Biochemist: A cysteine in a loop of our target, a bacterial DUF2314 domain-containing protein, lies where two helices of a 92-residue minibinder meet its surface.

The target sequence is: MSWDVLLIRTKTNREAMDEIKSENIILFSQAEIAREIGKIATELGAVCDCQDLSWQNLDSDSWSIEFNVGKNAETESVMLHIRGSEPKEVLTLLPVDLNAWLIDCSTGEFIRPGEPTSFERWRAYRDQILGRNEM

The starting binder is: SLRRKRRRKALKFVELILRKVRNGPSPEFALSALDGTLFYMANMGFDEPYALVSKIYKVVEFIRDNPGMPPEEKARKAEEAIAEVRKYMAEN

How should we read the comparisons?

Structural biologist: Every structure and every shift in binding is a computational prediction, unconfirmed by experiment. Each variant is built from, and compared with, the working design, meaning the best so far.

Biochemist: What happens with P25->N, in a loop of the binder?

Structural biologist: It ranks lower. Proline has no steady contact with the target here, yet with asparagine the binder cannot be placed reliably. The contacts don't explain the loss, and P25 stays.

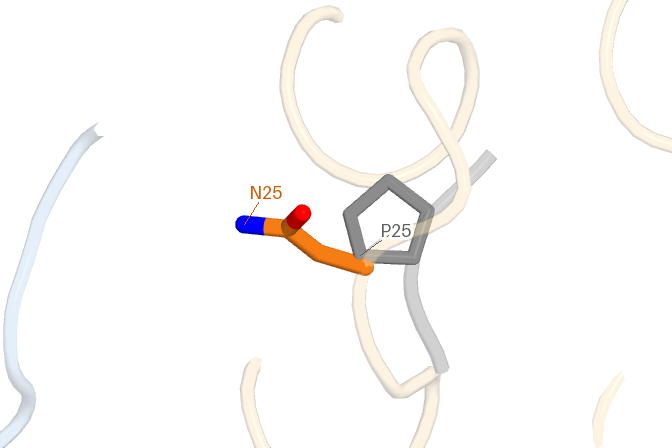
P25->N, with no target residue near enough to draw; close-ups show the old side chain in gray, the new in orange and target residues in blue. Here and below, any dashes link polar atoms that lie close in one sampled model; only those that persist from model to model count as bonds in the text.

Biochemist: And F29->Y, in the binder's second helix?

Structural biologist: The calculation disfavors it. Phenylalanine rests against target M79, while the tyrosine variant has no dependable binding arrangement. The site may lack room for a ring lengthened by a hydroxyl.

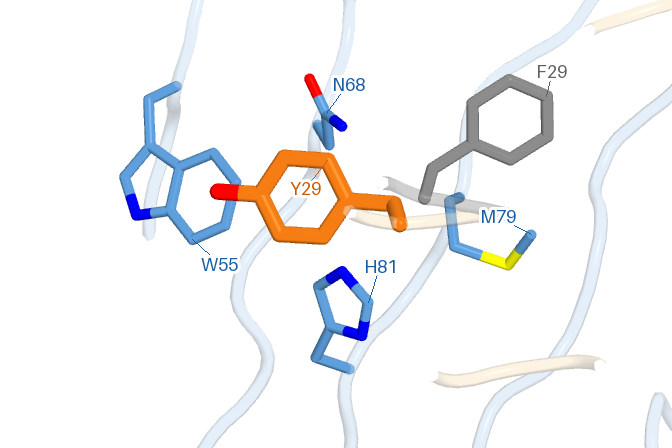
F29->Y beside target W55, N68, M79 and H81.

Biochemist: What about the same substitution farther along that helix, F39->Y?

Structural biologist: The ranking is essentially unchanged, so F39 stays. Phenylalanine lies against target Y125, and tyrosine keeps that contact while also reaching target R121. Either aromatic ring seems to serve.

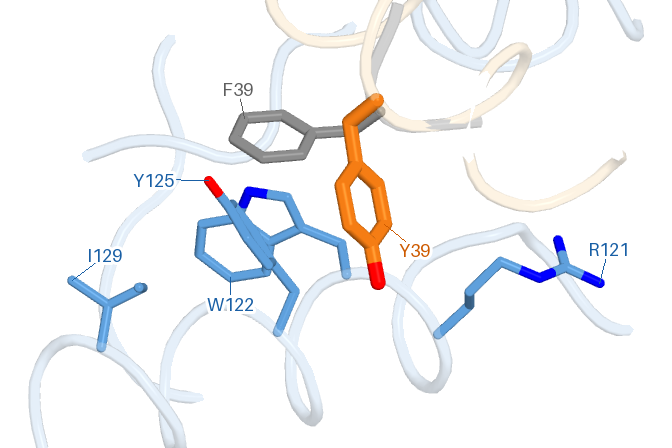
F39->Y with target R121, W122, Y125 and I129.

Biochemist: How does K20->E fare, in the first helix?

Structural biologist: It is expected to reduce affinity sharply. Lysine forms a salt bridge with target E76, and with glutamate no convincing complex emerges. Putting a negative charge near that acid plausibly turns attraction into repulsion.

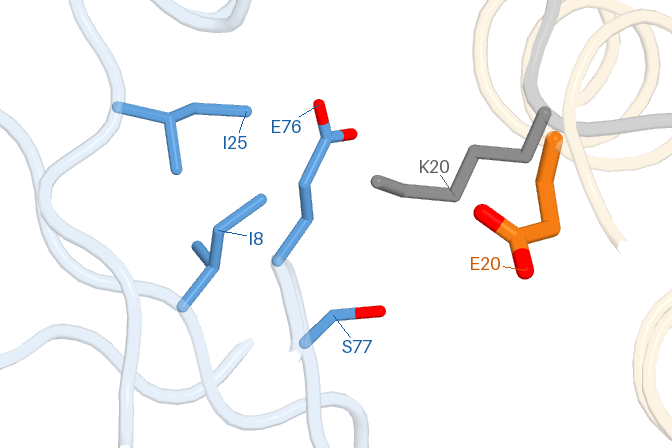
K20->E, overlaid on the earlier design's pose, with target I8, I25, E76 and S77.

Biochemist: And Y40->S, in the second helix?

Structural biologist: That ranks far lower. Tyrosine covers S106 and T107 in a target loop, whereas the serine variant's placement is uncertain. Serine retains a hydroxyl but is probably too small to replace the ring's surface.

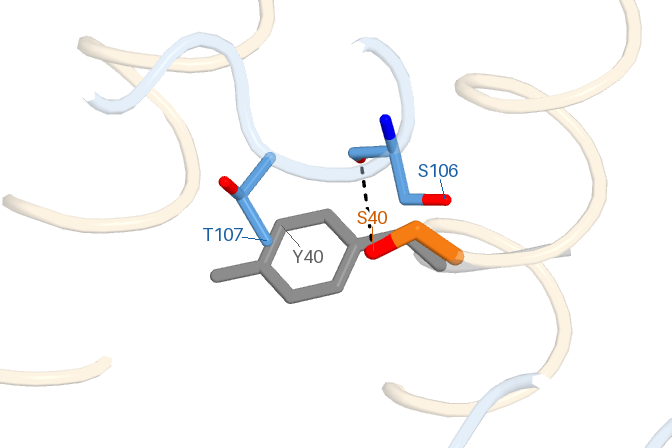
Y40->S next to target S106 and T107.

Biochemist: What does N43->E do, a turn farther on?

Structural biologist: It is favored by the calculation and enters the working design. Asparagine leans on target R121, while glutamate only grazes it in this model. Elsewhere, binder S32 gains a hydrogen bond to target S2, and the backbone of binder A33 gains one to target D4. An acid near arginine may offer electrostatic attraction, though such slight contact doesn't establish that.

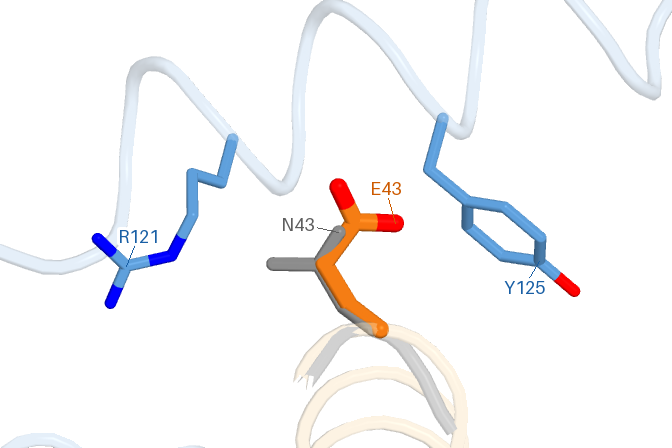
N43->E with target R121 and Y125.

Biochemist: With E43 in the binder, what about F39->D?

Structural biologist: The calculation strongly disfavors it. The phenylalanine now nestles against target R121, W122 and Y125, and aspartate leaves the binder without a well-defined position. This patch appears to want a broad ring, which a small acid cannot replace even with arginine nearby.

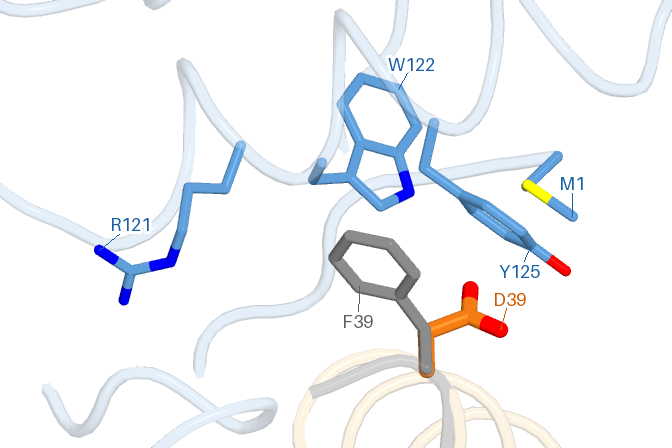
F39->D, overlaid on the earlier design's pose, with target M1, R121, W122 and Y125.

Biochemist: And K9->R, in the first helix?

Structural biologist: It ranks about level, and K9 is retained. Both side chains lie against target E109 and form a salt bridge with it, so either long, positive residue seems adequate.

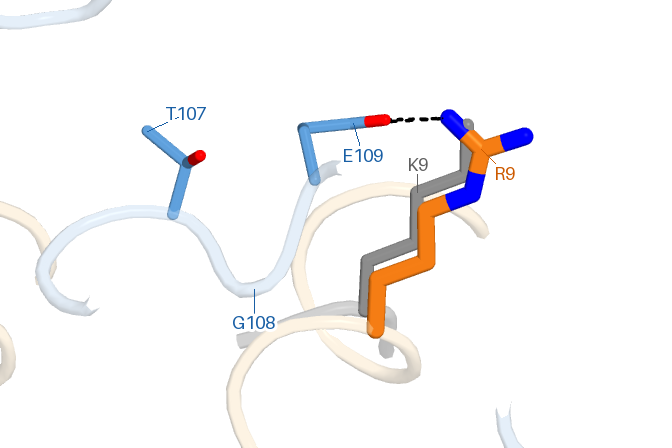
K9->R near target T107, G108 and E109.

Biochemist: How does Y40->H compare?

Structural biologist: This one is expected to enhance affinity, and it is carried forward. Histidine sits against target S106 and T107, just as tyrosine does. Taken with the serine result, that suggests a ring is useful and a compact, polar one suits these hydroxyl-bearing residues, although the contacts alone don't distinguish the two rings.

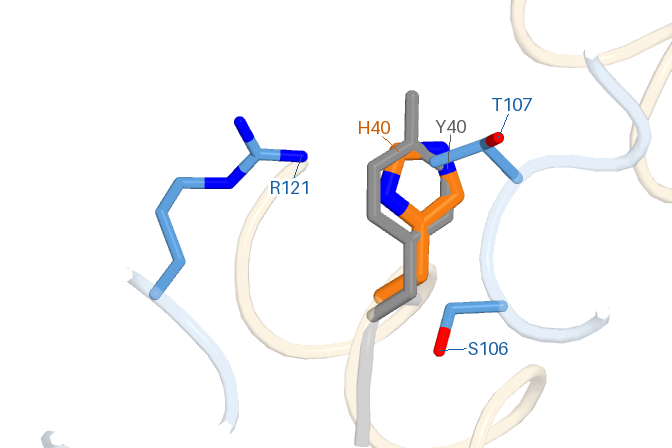
Y40->H with target S106, T107 and R121.

Biochemist: What comes of F29->S?

Structural biologist: It ranks higher and joins the working design. Serine keeps phenylalanine's contact with target M79 and adds hydrogen bonds to N68 and H81 on the target's strands. Binder K20 also gains a hydrogen bond to the backbone of target S77. A hydroxyl close to the helix may meet these polar partners in a way that tyrosine's distant one cannot.

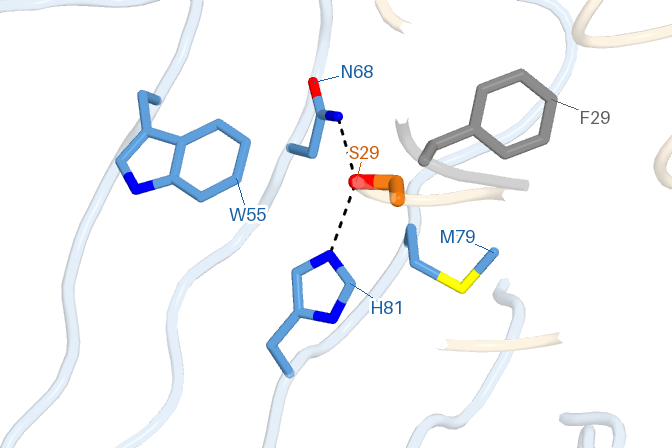
F29->S among target W55, N68, M79 and H81.

Biochemist: And K12->F, in the first helix?

Structural biologist: It is disfavored by the calculation. Lysine lies along target M17 and forms a salt bridge with target D18. Phenylalanine touches both but cannot pair with the charge, a loss that may outweigh a new hydrogen bond from binder S26 to target N68.

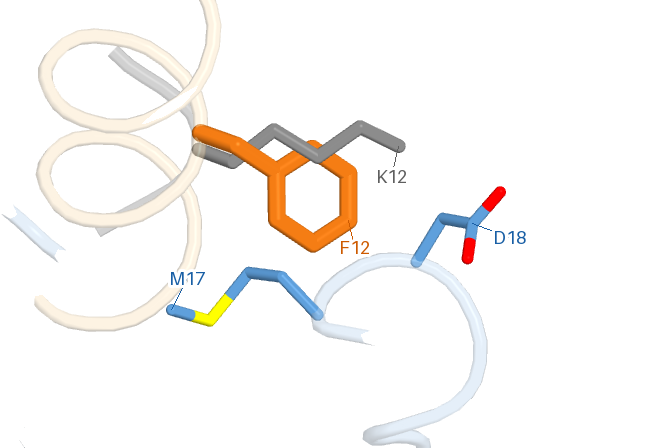
K12->F beside target M17 and D18.

Biochemist: What about A10->L, in the same helix?

Structural biologist: A large reduction in affinity is expected. Alanine just brushes target T107, and with leucine the prediction settles on no trustworthy complex. The likely reading is that a bulky side chain has too little room beside that loop.

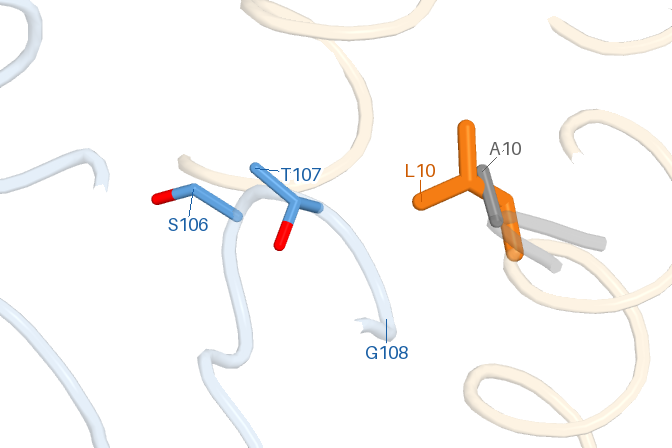
A10->L with target S106, T107 and G108.

Biochemist: How does K20->H fare?

Structural biologist: It ranks lower, so lysine stays. In the working design, lysine hydrogen-bonds to both the side chain and backbone of target S77, and histidine loses the backbone bond. Binder R19 also loses its bond to the backbone of target I20. Salt bridges appear from binder R8 to target D18 and binder R19 to target E76, apparently without compensating. Considering glutamate too, lysine's reach and positive charge probably both matter.

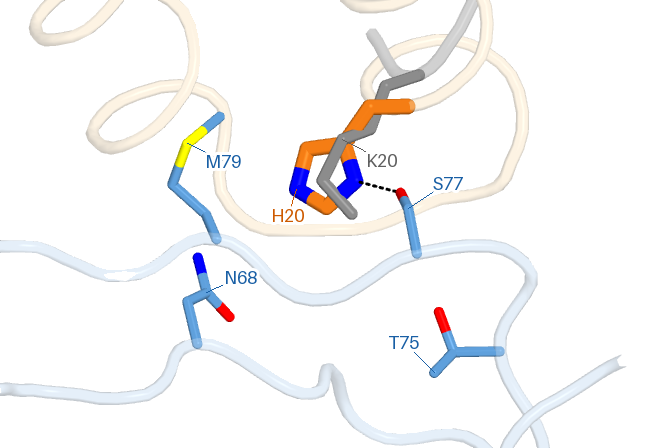
K20->H near target N68, T75, S77 and M79.

Biochemist: And F13->L, also in the first helix?

Structural biologist: The calculation favors it, and the working design takes it up. Phenylalanine contacts target L6, I103, C105 and G108, while leucine keeps only C105 and G108. Binder K5 now lies against target D18 and forms salt bridges with it and target E19. Meanwhile, binder K12 loses its bridge to D18, and binder L16 and R19 lose their contacts with target I20. A smaller hydrophobic residue may let the helix settle differently, but this mixed exchange doesn't clearly explain the gain.

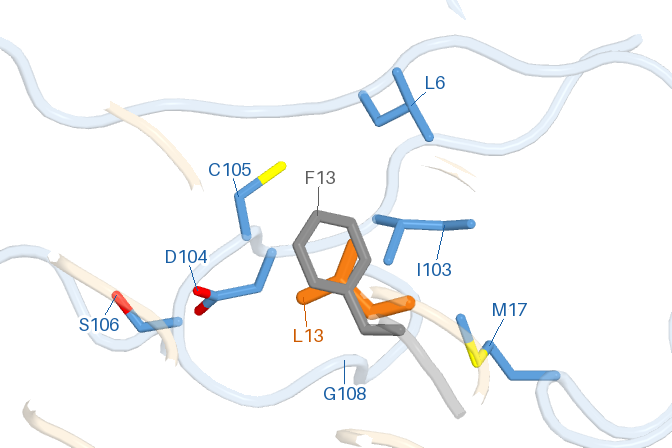
F13->L with target residues including L6, I103, C105 and G108.

Biochemist: What does T37->S do, in the second helix?

Structural biologist: It is expected to reduce affinity. Threonine hydrogen-bonds to the backbone of target C105, whereas serine only skims C105 and its neighbor S106. Binder K5 also loses its bridge to target E19, and binder R8 its packing against target D18. Threonine's methyl group may hold the hydroxyl in the orientation needed for bonding.

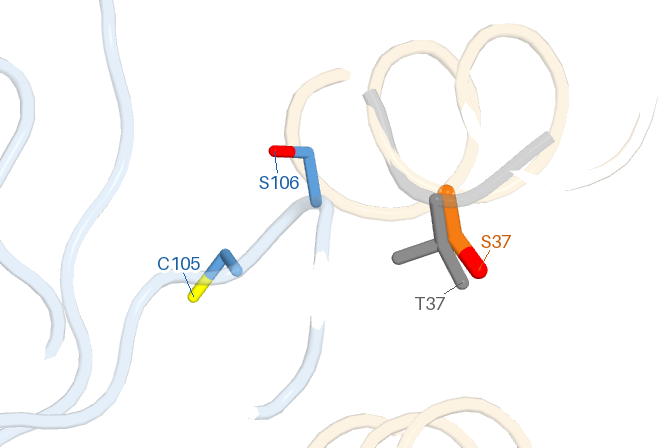
T37->S beside target C105 and S106.

Biochemist: And P25->A, in the binder's loop?

Structural biologist: The calculation shows no real preference, so proline remains. Here it rests against target K71, while alanine makes only glancing contact with target N68. Binder K20 loses its packing against N68 and its bond to the backbone of target V69, at no evident cost. Proline's ring thus seems dispensable, although asparagine is disfavored in the starting design.

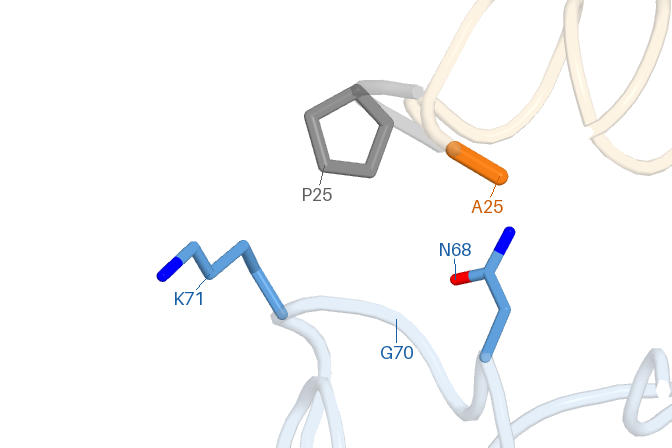
P25->A with target N68, G70 and K71.

Biochemist: Which design ranks highest overall?

Structural biologist: The one combining F13->L, F29->S, Y40->H and N43->E. It ranks far above the start, and its interface is predicted with confidence.

Its sequence is: SLRRKRRRKALKLVELILRKVRNGPSPESALSALDGTLFHMAEMGFDEPYALVSKIYKVVEFIRDNPGMPPEEKARKAEEAIAEVRKYMAEN

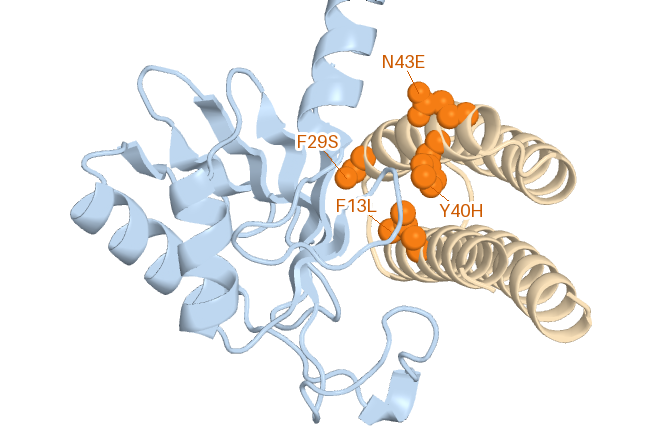
The whole final complex, with the target pale blue, the binder pale orange and side chains that differ from the start as orange spheres.

Biochemist: So what does this target want from a binder?

Structural biologist: On the first helix, the predictions favor long, positive side chains facing the target's acids: K5 and R8 at target D18, K9 at target E109, and R19 at target E76. They also prefer lysine at binder positions 12 and 20, where it reaches the target's backbone. Binder L13 supplies hydrophobic contact with target C105, and binder L16 with target L6 and I8.

On the second helix, they favor short hydrogen-bonding side chains: S29 for target N68 and H81, S32 for target S2 and D4, and T37 for the backbone of target C105. Beyond those, they favor an aromatic ring at 39 against target Y125, histidine at 40 against target S106 and T107, and glutamate at 43, which forms a salt bridge with target R121 in the final model.

In the binder, the predictions argue against bulk at 10, large rings at 12 or 29, acids at 20 or 39, histidine at 20, asparagine at 25, and trimming 37 or 40 to serine.